# Tuning a nanobody against the enamine deaminase RidA

The surface this nanobody covers is a helix and the loop leading into it, a mix of greasy, polar and charged side chains. It belongs to RidA, an enamine deaminase of the YjgF/YER057c/UK114 family from Burkholderiales.

Target sequence: MSSEPQKAAAAPVTHHNPSFLWDMSAGGFAQISVAEPGRLAFLSGQVAGAPNGEHMPPDLTSQAHIVAANLKMALTELGASANDVVMVRLYVVNATTGRFQQALTALRDTFSGGKPSITTIGVQALYTPDYQLEVEMVVRVP

Starting nanobody: DVQLQASGGGSVQAGGSLRLSCVASQNIDRFLKLGWYRQVPGSQRERVALIVEGHLIYAGSVEGRFTISRDNAKNSIYLQMNNLKPEDSAVYYCRAQFVRIYWGQGTQVTVSS

In silico complex, binder last:
């Protein structure tokens, strides 16, 4: 295994859950993500708002599905897939373990096939009081 | 490109029902967001109902009365509108989005007291 010439065919982003850290792999995430040299895209935090200011649904789960779709559209714009996602930051207002799980369940398919590193943080408020969550990503552009 | 054709509007008395249909020129499986919006003169379009990768979202004013659905075999999106109220009177537009946004032409719904 270690003698394989993997360097020539190595994935542009590799994900690691070393045994001395919590194993995040069951949740679909990695403790460490390493991007090979290349272009990095930094996405502004995505929220459930729309370009024309249309009202968003009030509940966290519905907003999380809208955010998930926005993230998938952004990945498509970059020519990227879940495997190219390096880092995810999830911000949730009125955070509880249950609300984090609701958000992550809605976001799961966006990251399926990859194992990005993730930070989840409860915040007092987001830019507009109606926002229930915000998600930013760092993506290595293929 | 993608064309959406909306139909099923009309006039109905309060408490009545209508079903809107929207037929796409391409397979609707490829869109992340499918939905219905409405607009009254002088206002911006507002979201009525949305399908986001299988998750259904409704405006609070229509929840419990309207049902959005899709039929992939017919490339169609539907809005079943029950217990209609005068304030539901508007031009209704279907919308499909992957990266680009595609709008149908409107279909008028008029609800009289």
């Amino acid at each position: 295994m270690s003698s394989e010439p993997q360097k020539a065919a190595a994935a542009p982003v590799t994900h690691h859950n070393p045994s001395f850290l919590w194993d995040m792999s069951a949740g679909g995430f990695a403790q460490i993500s390493v991007a090979e040299p290349g272009r990095l895209a930094f996405l502004s935090g995505q929220v459930a708002g729309a370009p024309n200011g249309e009202h968003m649904p009030p509940d966290l789960t519905s907003q999380a599905h809208i955010v998930a779709a926005n993230l998938k559209m952004a990945l498509t714009e970059l020519g990227a897939s879940a495997n190219d996602v390096v880092m995810v930051r999830l911000y949730v207002v009125n955070a509880t373990t249950g609300r984090f799980q609701q958000a992550l369940t809605a976001l799961r398919d966006t990251f399926s096939g990859g194992k990005p590193s993730i930070t989840t943080i409860g915040v007092q408020a987001l830019y507009t009081p109606d926002y229930q969550l915000e998600v930013e990503m760092v993506v290595r552009v293929p | 490109d993608v064309q959406l054709q909306a139909s099923g509007g009309g006039s109905v008395q309060a408490g009545g029902s209508l079903r809107l249909s929207c037929v796409a020129s391409q397979n609707i499986d490829r869109f992340l967001k499918l939905g219905w919006y409405r607009q009254v003169p002088g206002s911006q379009r507002e979201r009525v109902a949305l399908i986001v990768e299988g998750h259904l979202i409704y405006a609070g004013s229509v929840e419990g009365r309207f049902t959005i659905s899709r039929d992939n075999a017919k490339n169609s999106i539907y809005l079943q509108m029950n217990n209609l109220k005068p304030e539901d009177s508007a031009v209704y537009y279907c919308r499909a989005q992957f990266v680009r946004i595609y709008w149908g032409q409107g279909t008028q719904v008029t609800v009289s007291s």

Every structure and binding outcome here was computed, not measured. Each candidate mutated the best nanobody so far, called the parent, and was compared with it. Numbering is sequential along each chain, not an antibody scheme.

## Candidate 1: E53K

The E53K binder was predicted to engage the target far less tightly than the parent. Glu53, in CDR2, had formed a salt bridge with target Lys72. The variant could not be confidently placed, plausibly because an attraction had become a repulsion.

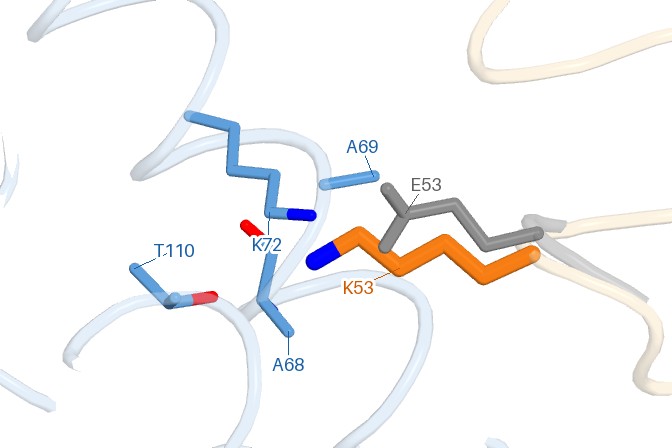
E53K overlaid on the parent's pose near target Ala69 and Lys72, with the old side chain gray, the new one orange and target residues blue. Dashes in these pictures mark polar contacts in a single prediction; the text goes by what most predictions agree on, which may be fewer bonds.

## Candidate 2: L32P

L32P underperformed the parent in predicted binding. In CDR1, Leu32 had rested against target Ala69 and Lys72; proline kept Ala69 but traded Lys72 for Met73. Extra packing elsewhere did not compensate, perhaps because proline constrains the loop's backbone.

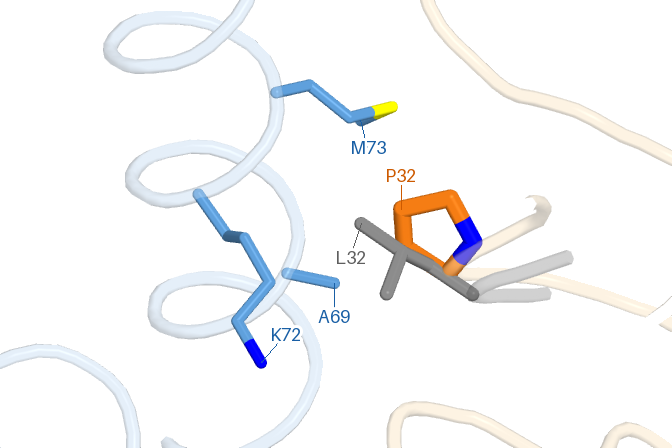
L32P beside target Ala69, Lys72 and Met73.

## Candidate 3: E53Y

E53Y made the modelled binder far less sticky. Tyrosine cannot form glutamate's salt bridge with target Lys72, and no reliable pose emerged. With a neutral replacement also faring badly, the negative charge itself seemed important.

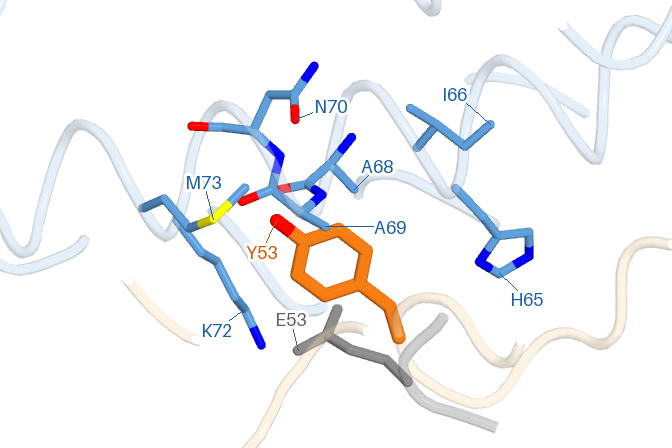
E53Y overlaid on the parent's pose near target His65, Ala69 and Lys72.

## Candidate 4: K33F

Predicted affinity improved with K33F. Lys33, in CDR1, had hydrogen-bonded to target Asn70, whereas phenylalanine lay against Ile66, Ala69 and Met73. Covering this hydrophobic face of the helix was apparently worth more than the hydrogen bond. This candidate became the parent.

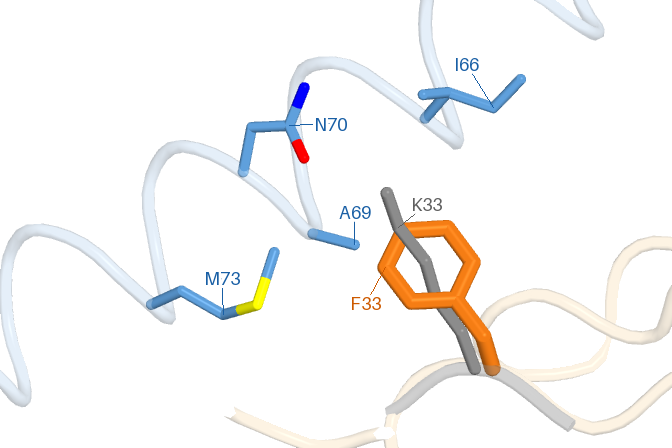
K33F among target Ile66, Ala69, Asn70 and Met73.

## Candidate 5: Q97D+F98Y

The binder bearing Q97D+F98Y, both in CDR3, was expected to hold on much less tightly. Asp97 only grazed target Met73, as glutamine had. Tyr98 kept phenylalanine's contact with target Thr76, hydrogen-bonded to it and reached Met73. These contacts did not explain the drop.

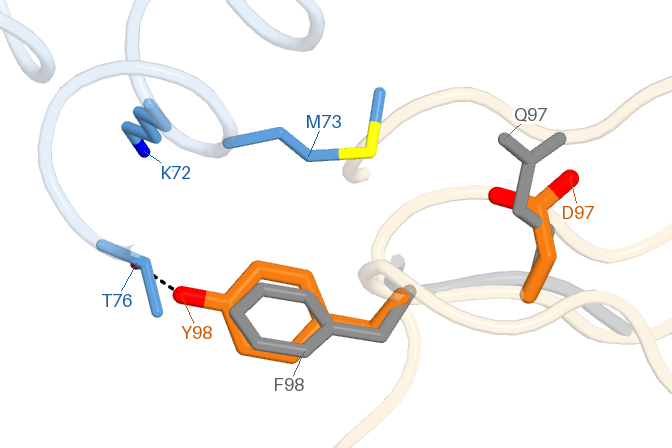
Q97D+F98Y near target Lys72, Met73 and Thr76.

## Candidate 6: F33A

F33A fell far behind the parent in computed binding. Alanine removed the ring that had covered target Ile66, Ala69 and Met73, and the binding pose became uncertain. A methyl group was presumably too small for the job.

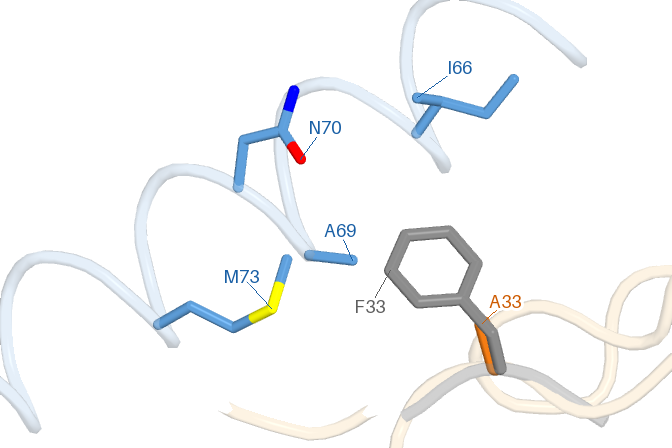
F33A with target Ile66, Ala69, Asn70 and Met73.

## Candidate 7: Q97R

Q97R made the binder stickier in the model. Where glutamine had merely brushed target Met73, arginine packed against it and reached Pro51 in the target's loop. No salt bridge appeared here, so the benefit may have come from the long side chain spanning helix and loop. Arg97 joined Phe33 in the parent.

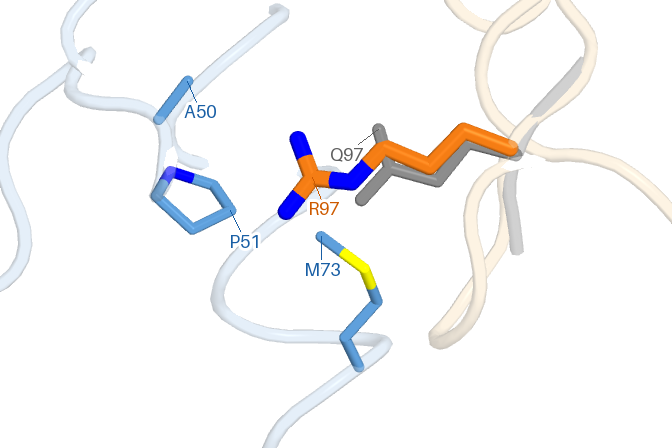
Q97R near target Ala50, Pro51 and Met73.

## Candidate 8: I28V+R97Q

Predicted affinity declined with I28V+R97Q. Binder position 28, in CDR1, had no lasting target contact either way. Gln97 lost target Pro51 and only skimmed Met73, while binder Phe33 and Phe98 also lost some packing. Given the previous candidate, the reversion was the likelier cause.

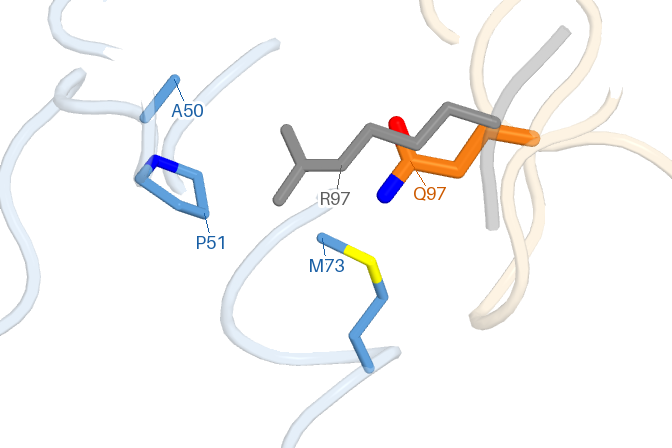
R97Q near target Ala50, Pro51 and Met73.

## Candidate 9: R97L

The R97L binder was predicted to grip less tightly than the parent. Leucine kept target Met73 but lost Pro51, and new contacts from binder Val99 to target Met73 and Thr76 did not make up the difference. Reach seemed to matter more here than greasiness.

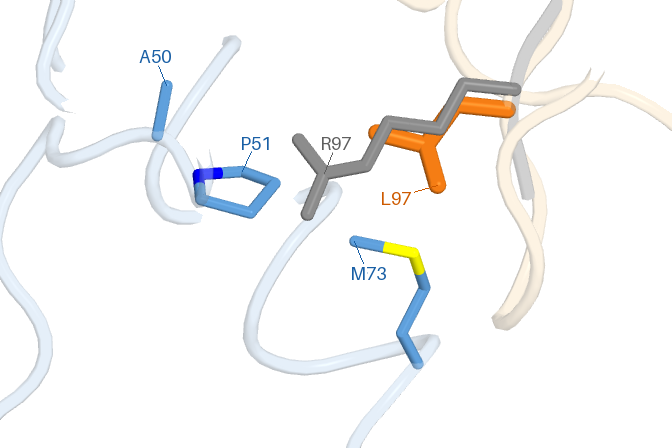
R97L near target Ala50, Pro51 and Met73.

## Candidate 10: L32G+F98Y

L32G+F98Y badly underperformed in modelled binding. Glycine gave up leucine's contacts, by then with target Ala69 and Met73, while Tyr98 again hydrogen-bonded to target Thr76. The salt bridge from binder Arg47 to target Glu54 also disappeared. Glycine may have loosened CDR1, but the two mutations could not be separated.

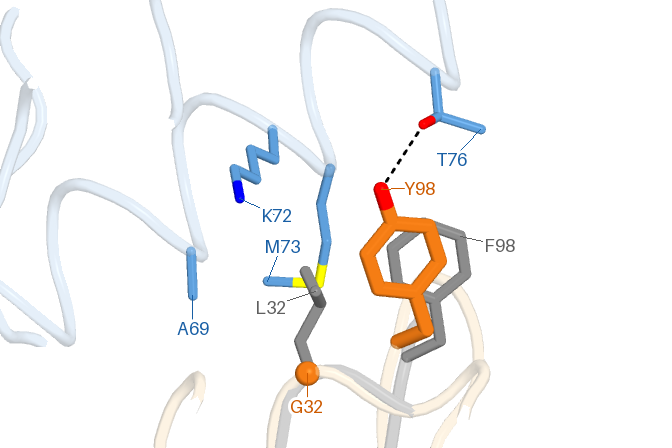
L32G+F98Y near target Ala69, Met73 and Thr76.

## Candidate 11: F33Y

F33Y left the binder far less sticky by prediction. The ring kept target Ala69 but lost Ile66 and Met73, and binder Arg97 slipped off target Pro51. The added hydroxyl probably fitted poorly in this hydrophobic spot, and a new hydrogen bond from binder Glu53 to target His65 did not offset it.

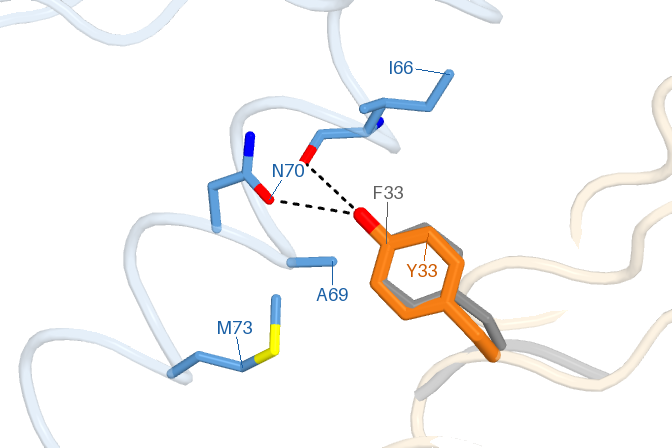
F33Y among target Ile66, Ala69, Asn70 and Met73.

## Candidate 12: V52Y+F98Y

Computed affinity dropped steeply with V52Y+F98Y. Val52, in CDR2, had nestled against target His65 and Ile66, and Phe98 against Met73 and Thr76. The variant had no dependable pose. Earlier Tyr98 candidates had kept one, so crowding by Tyr52 was a reasonable suspicion.

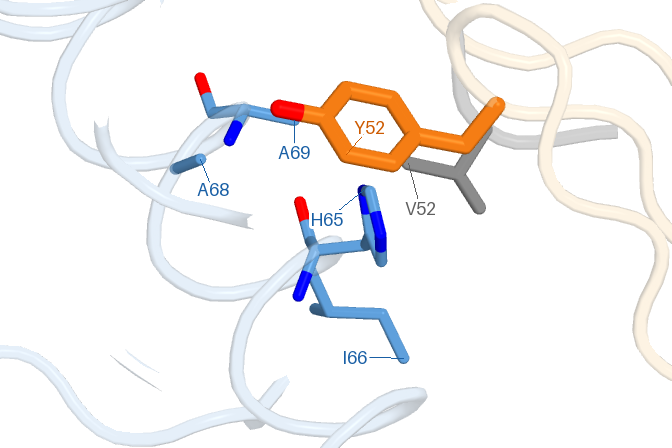
V52Y overlaid on the parent's pose near target His65, Ile66 and Ala69.

## Candidate 13: H55Y+V99M

The binder bearing H55Y+V99M was predicted to engage more tightly than the parent. In CDR2, Tyr55 preserved histidine's hydrogen bond to target Ser62 and its packing with Ser62 and His65, and added Thr61. In CDR3, Met99 settled against target Met73 and Glu77, where valine had hardly touched Met73. Both extended coverage of the helix, though neither was tested alone. The pair was carried forward.

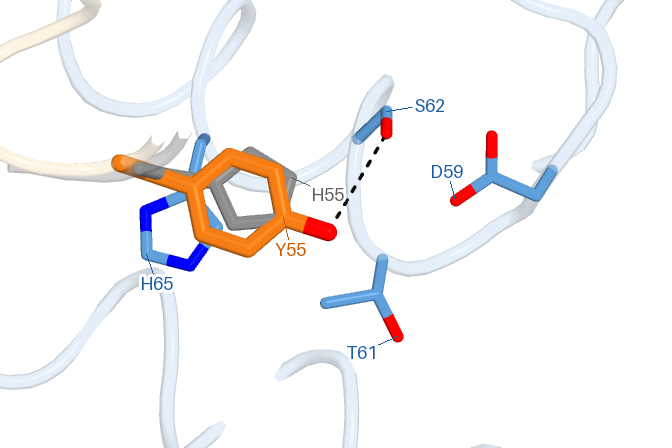
H55Y near target Thr61, Ser62 and His65.

## Candidate 14: L32I

L32I roughly matched the parent in predicted binding. Isoleucine touched target Ala69 just as leucine did, although binder Val52 lost contact with target Ile66. A similarly sized hydrophobic residue seemed acceptable, and the parent kept Leu32.

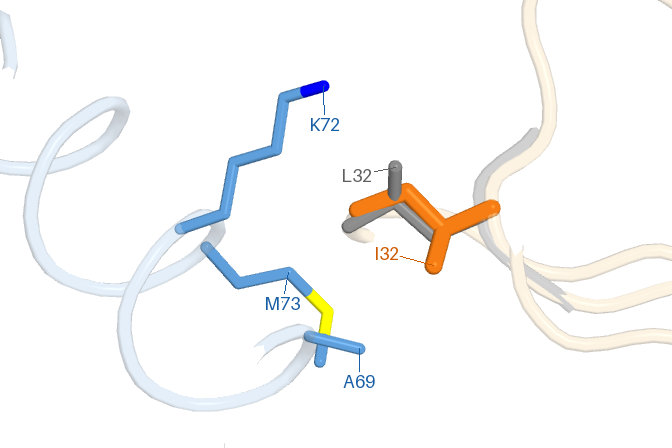
L32I beside target Ala69, Lys72 and Met73.

## Candidate 15: F33R

F33R made the modelled binder much less sticky. Arginine hydrogen-bonded to target Asn70, as the original lysine had, but surrendered the packing with Ile66, Ala69 and Met73. Binder Arg47 also lost its salt bridge to target Glu54, and binder Arg97 its contact with target Pro51. A charged group again looked ill suited here.

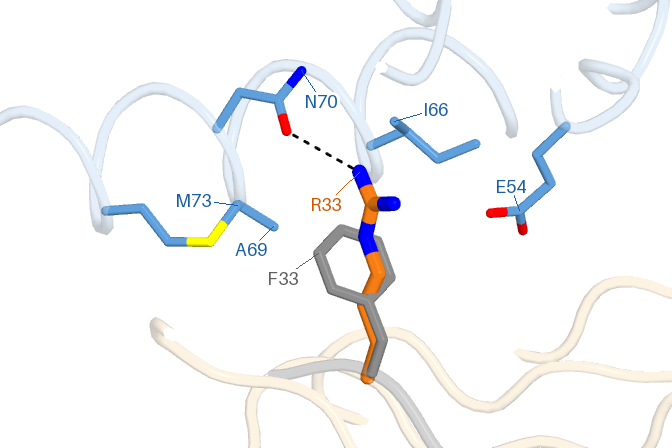
F33R with target Glu54, Ile66, Ala69, Asn70 and Met73.

## Candidate 16: F33R+R97Q

Expected affinity fell sharply with F33R+R97Q. Arg33 hydrogen-bonded to target Asn70 and the backbone of Ile66 but lacked the ring's packing, while Gln97 gave up target Pro51. Even the extra hydrogen bond apparently could not replace the lost nonpolar contact.

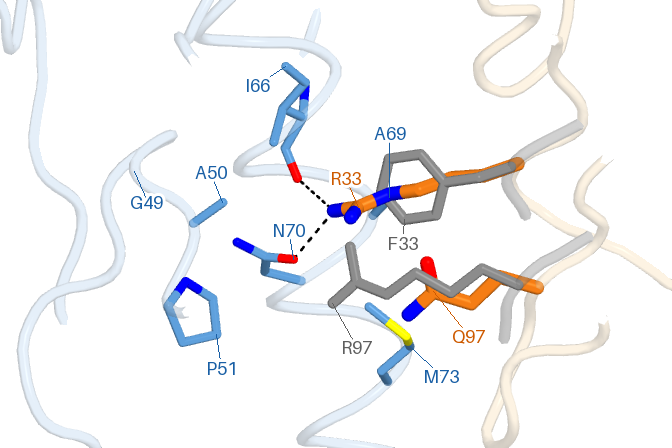
F33R+R97Q near target Pro51, Ile66, Asn70 and Met73.

## Candidate 17: Y55Q+I57R

The Y55Q+I57R binder was predicted to hold far less tightly. In CDR2, Tyr55 had covered target Thr61, Ser62 and His65, and Ile57 had sat against target Pro57, Ser62 and Ile66. With both replaced by more polar residues, no trustworthy pose was found. Either mutation could have been responsible.

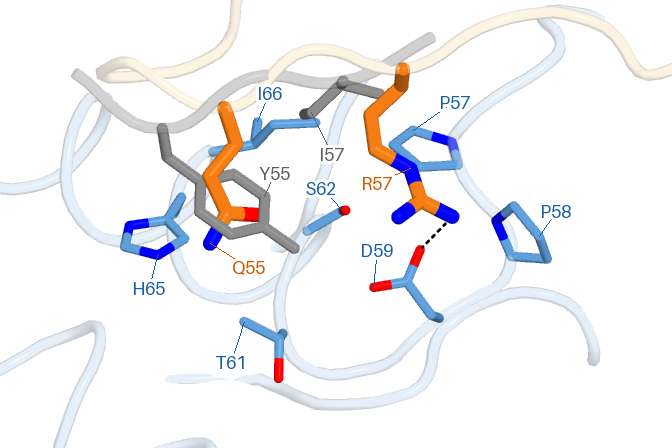
Y55Q+I57R near target Pro57, Thr61, Ser62, His65 and Ile66.

## Candidate 18: R97E+F98Y

R97E+F98Y underperformed the parent in computed binding. Glutamate made only glancing contact with target Pro51 and Met73, where arginine had packed, and Tyr98 once more hydrogen-bonded to target Thr76. The result fitted a need for reach at binder position 97, though tyrosine's share was unknown.

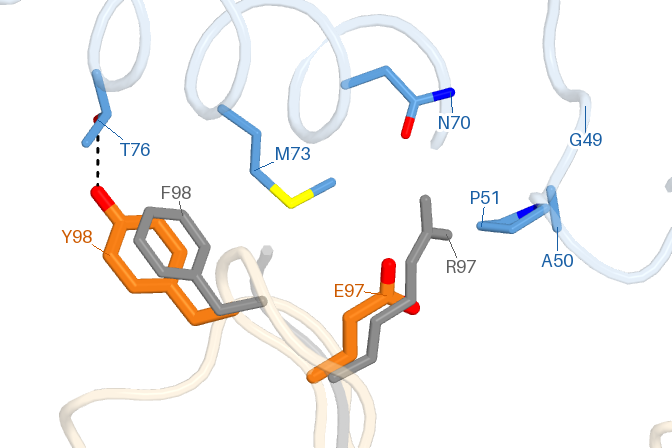
R97E+F98Y near target Pro51, Met73 and Thr76.

## The best design

Candidate 13 was the best overall, carrying K33F+H55Y+Q97R+V99M. It had a confidently modelled interface and was predicted to bind far better than the starting nanobody.

Final nanobody: DVQLQASGGGSVQAGGSLRLSCVASQNIDRFLFLGWYRQVPGSQRERVALIVEGYLIYAGSVEGRFTISRDNAKNSIYLQMNNLKPEDSAVYYCRARFMRIYWGQGTQVTVSS

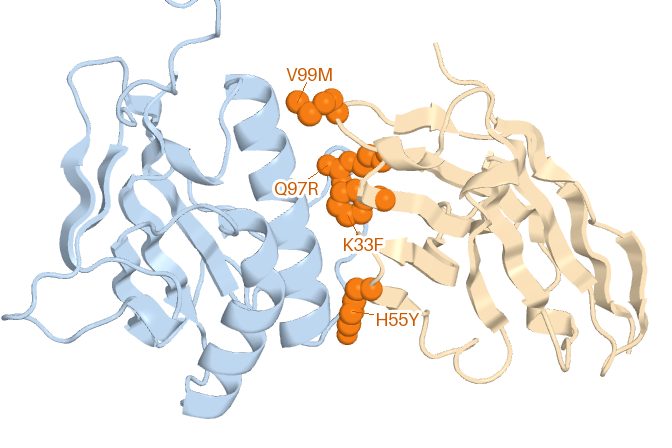
The whole final complex, with the target pale blue, the binder pale orange and the side chains that differ from the start as orange spheres.

## What this target wants

The predictions favored broad packing along the target's helix. Binder position 33 wanted phenylalanine over target Ile66, Ala69 and Met73, and position 97 did best with arginine, long enough to touch both Pro51 and Met73. Binder Tyr55 and Met99, favored as a pair, stretched coverage from target Thr61 to Glu77. Position 32 accepted leucine or isoleucine. Binder Val52, Ile57 and Phe98 supplied further hydrophobic contact, though none was varied alone.

Charge appeared to belong where it had a partner. The predictions favored keeping binder Glu53 opposite target Lys72. In the final model, target Glu54 formed salt bridges with binder Arg47 and Arg95 and a hydrogen bond with binder Tyr37, three positions that were never mutated.

The predictions argued against losing the acid at binder position 53, placing proline at 32, shortening 97, or putting anything tiny, charged or hydroxyl-bearing at 33. Tyr98 appeared only in losing combinations, so its own effect remained open. On this surface, a new hydrogen bond never made up for lost packing.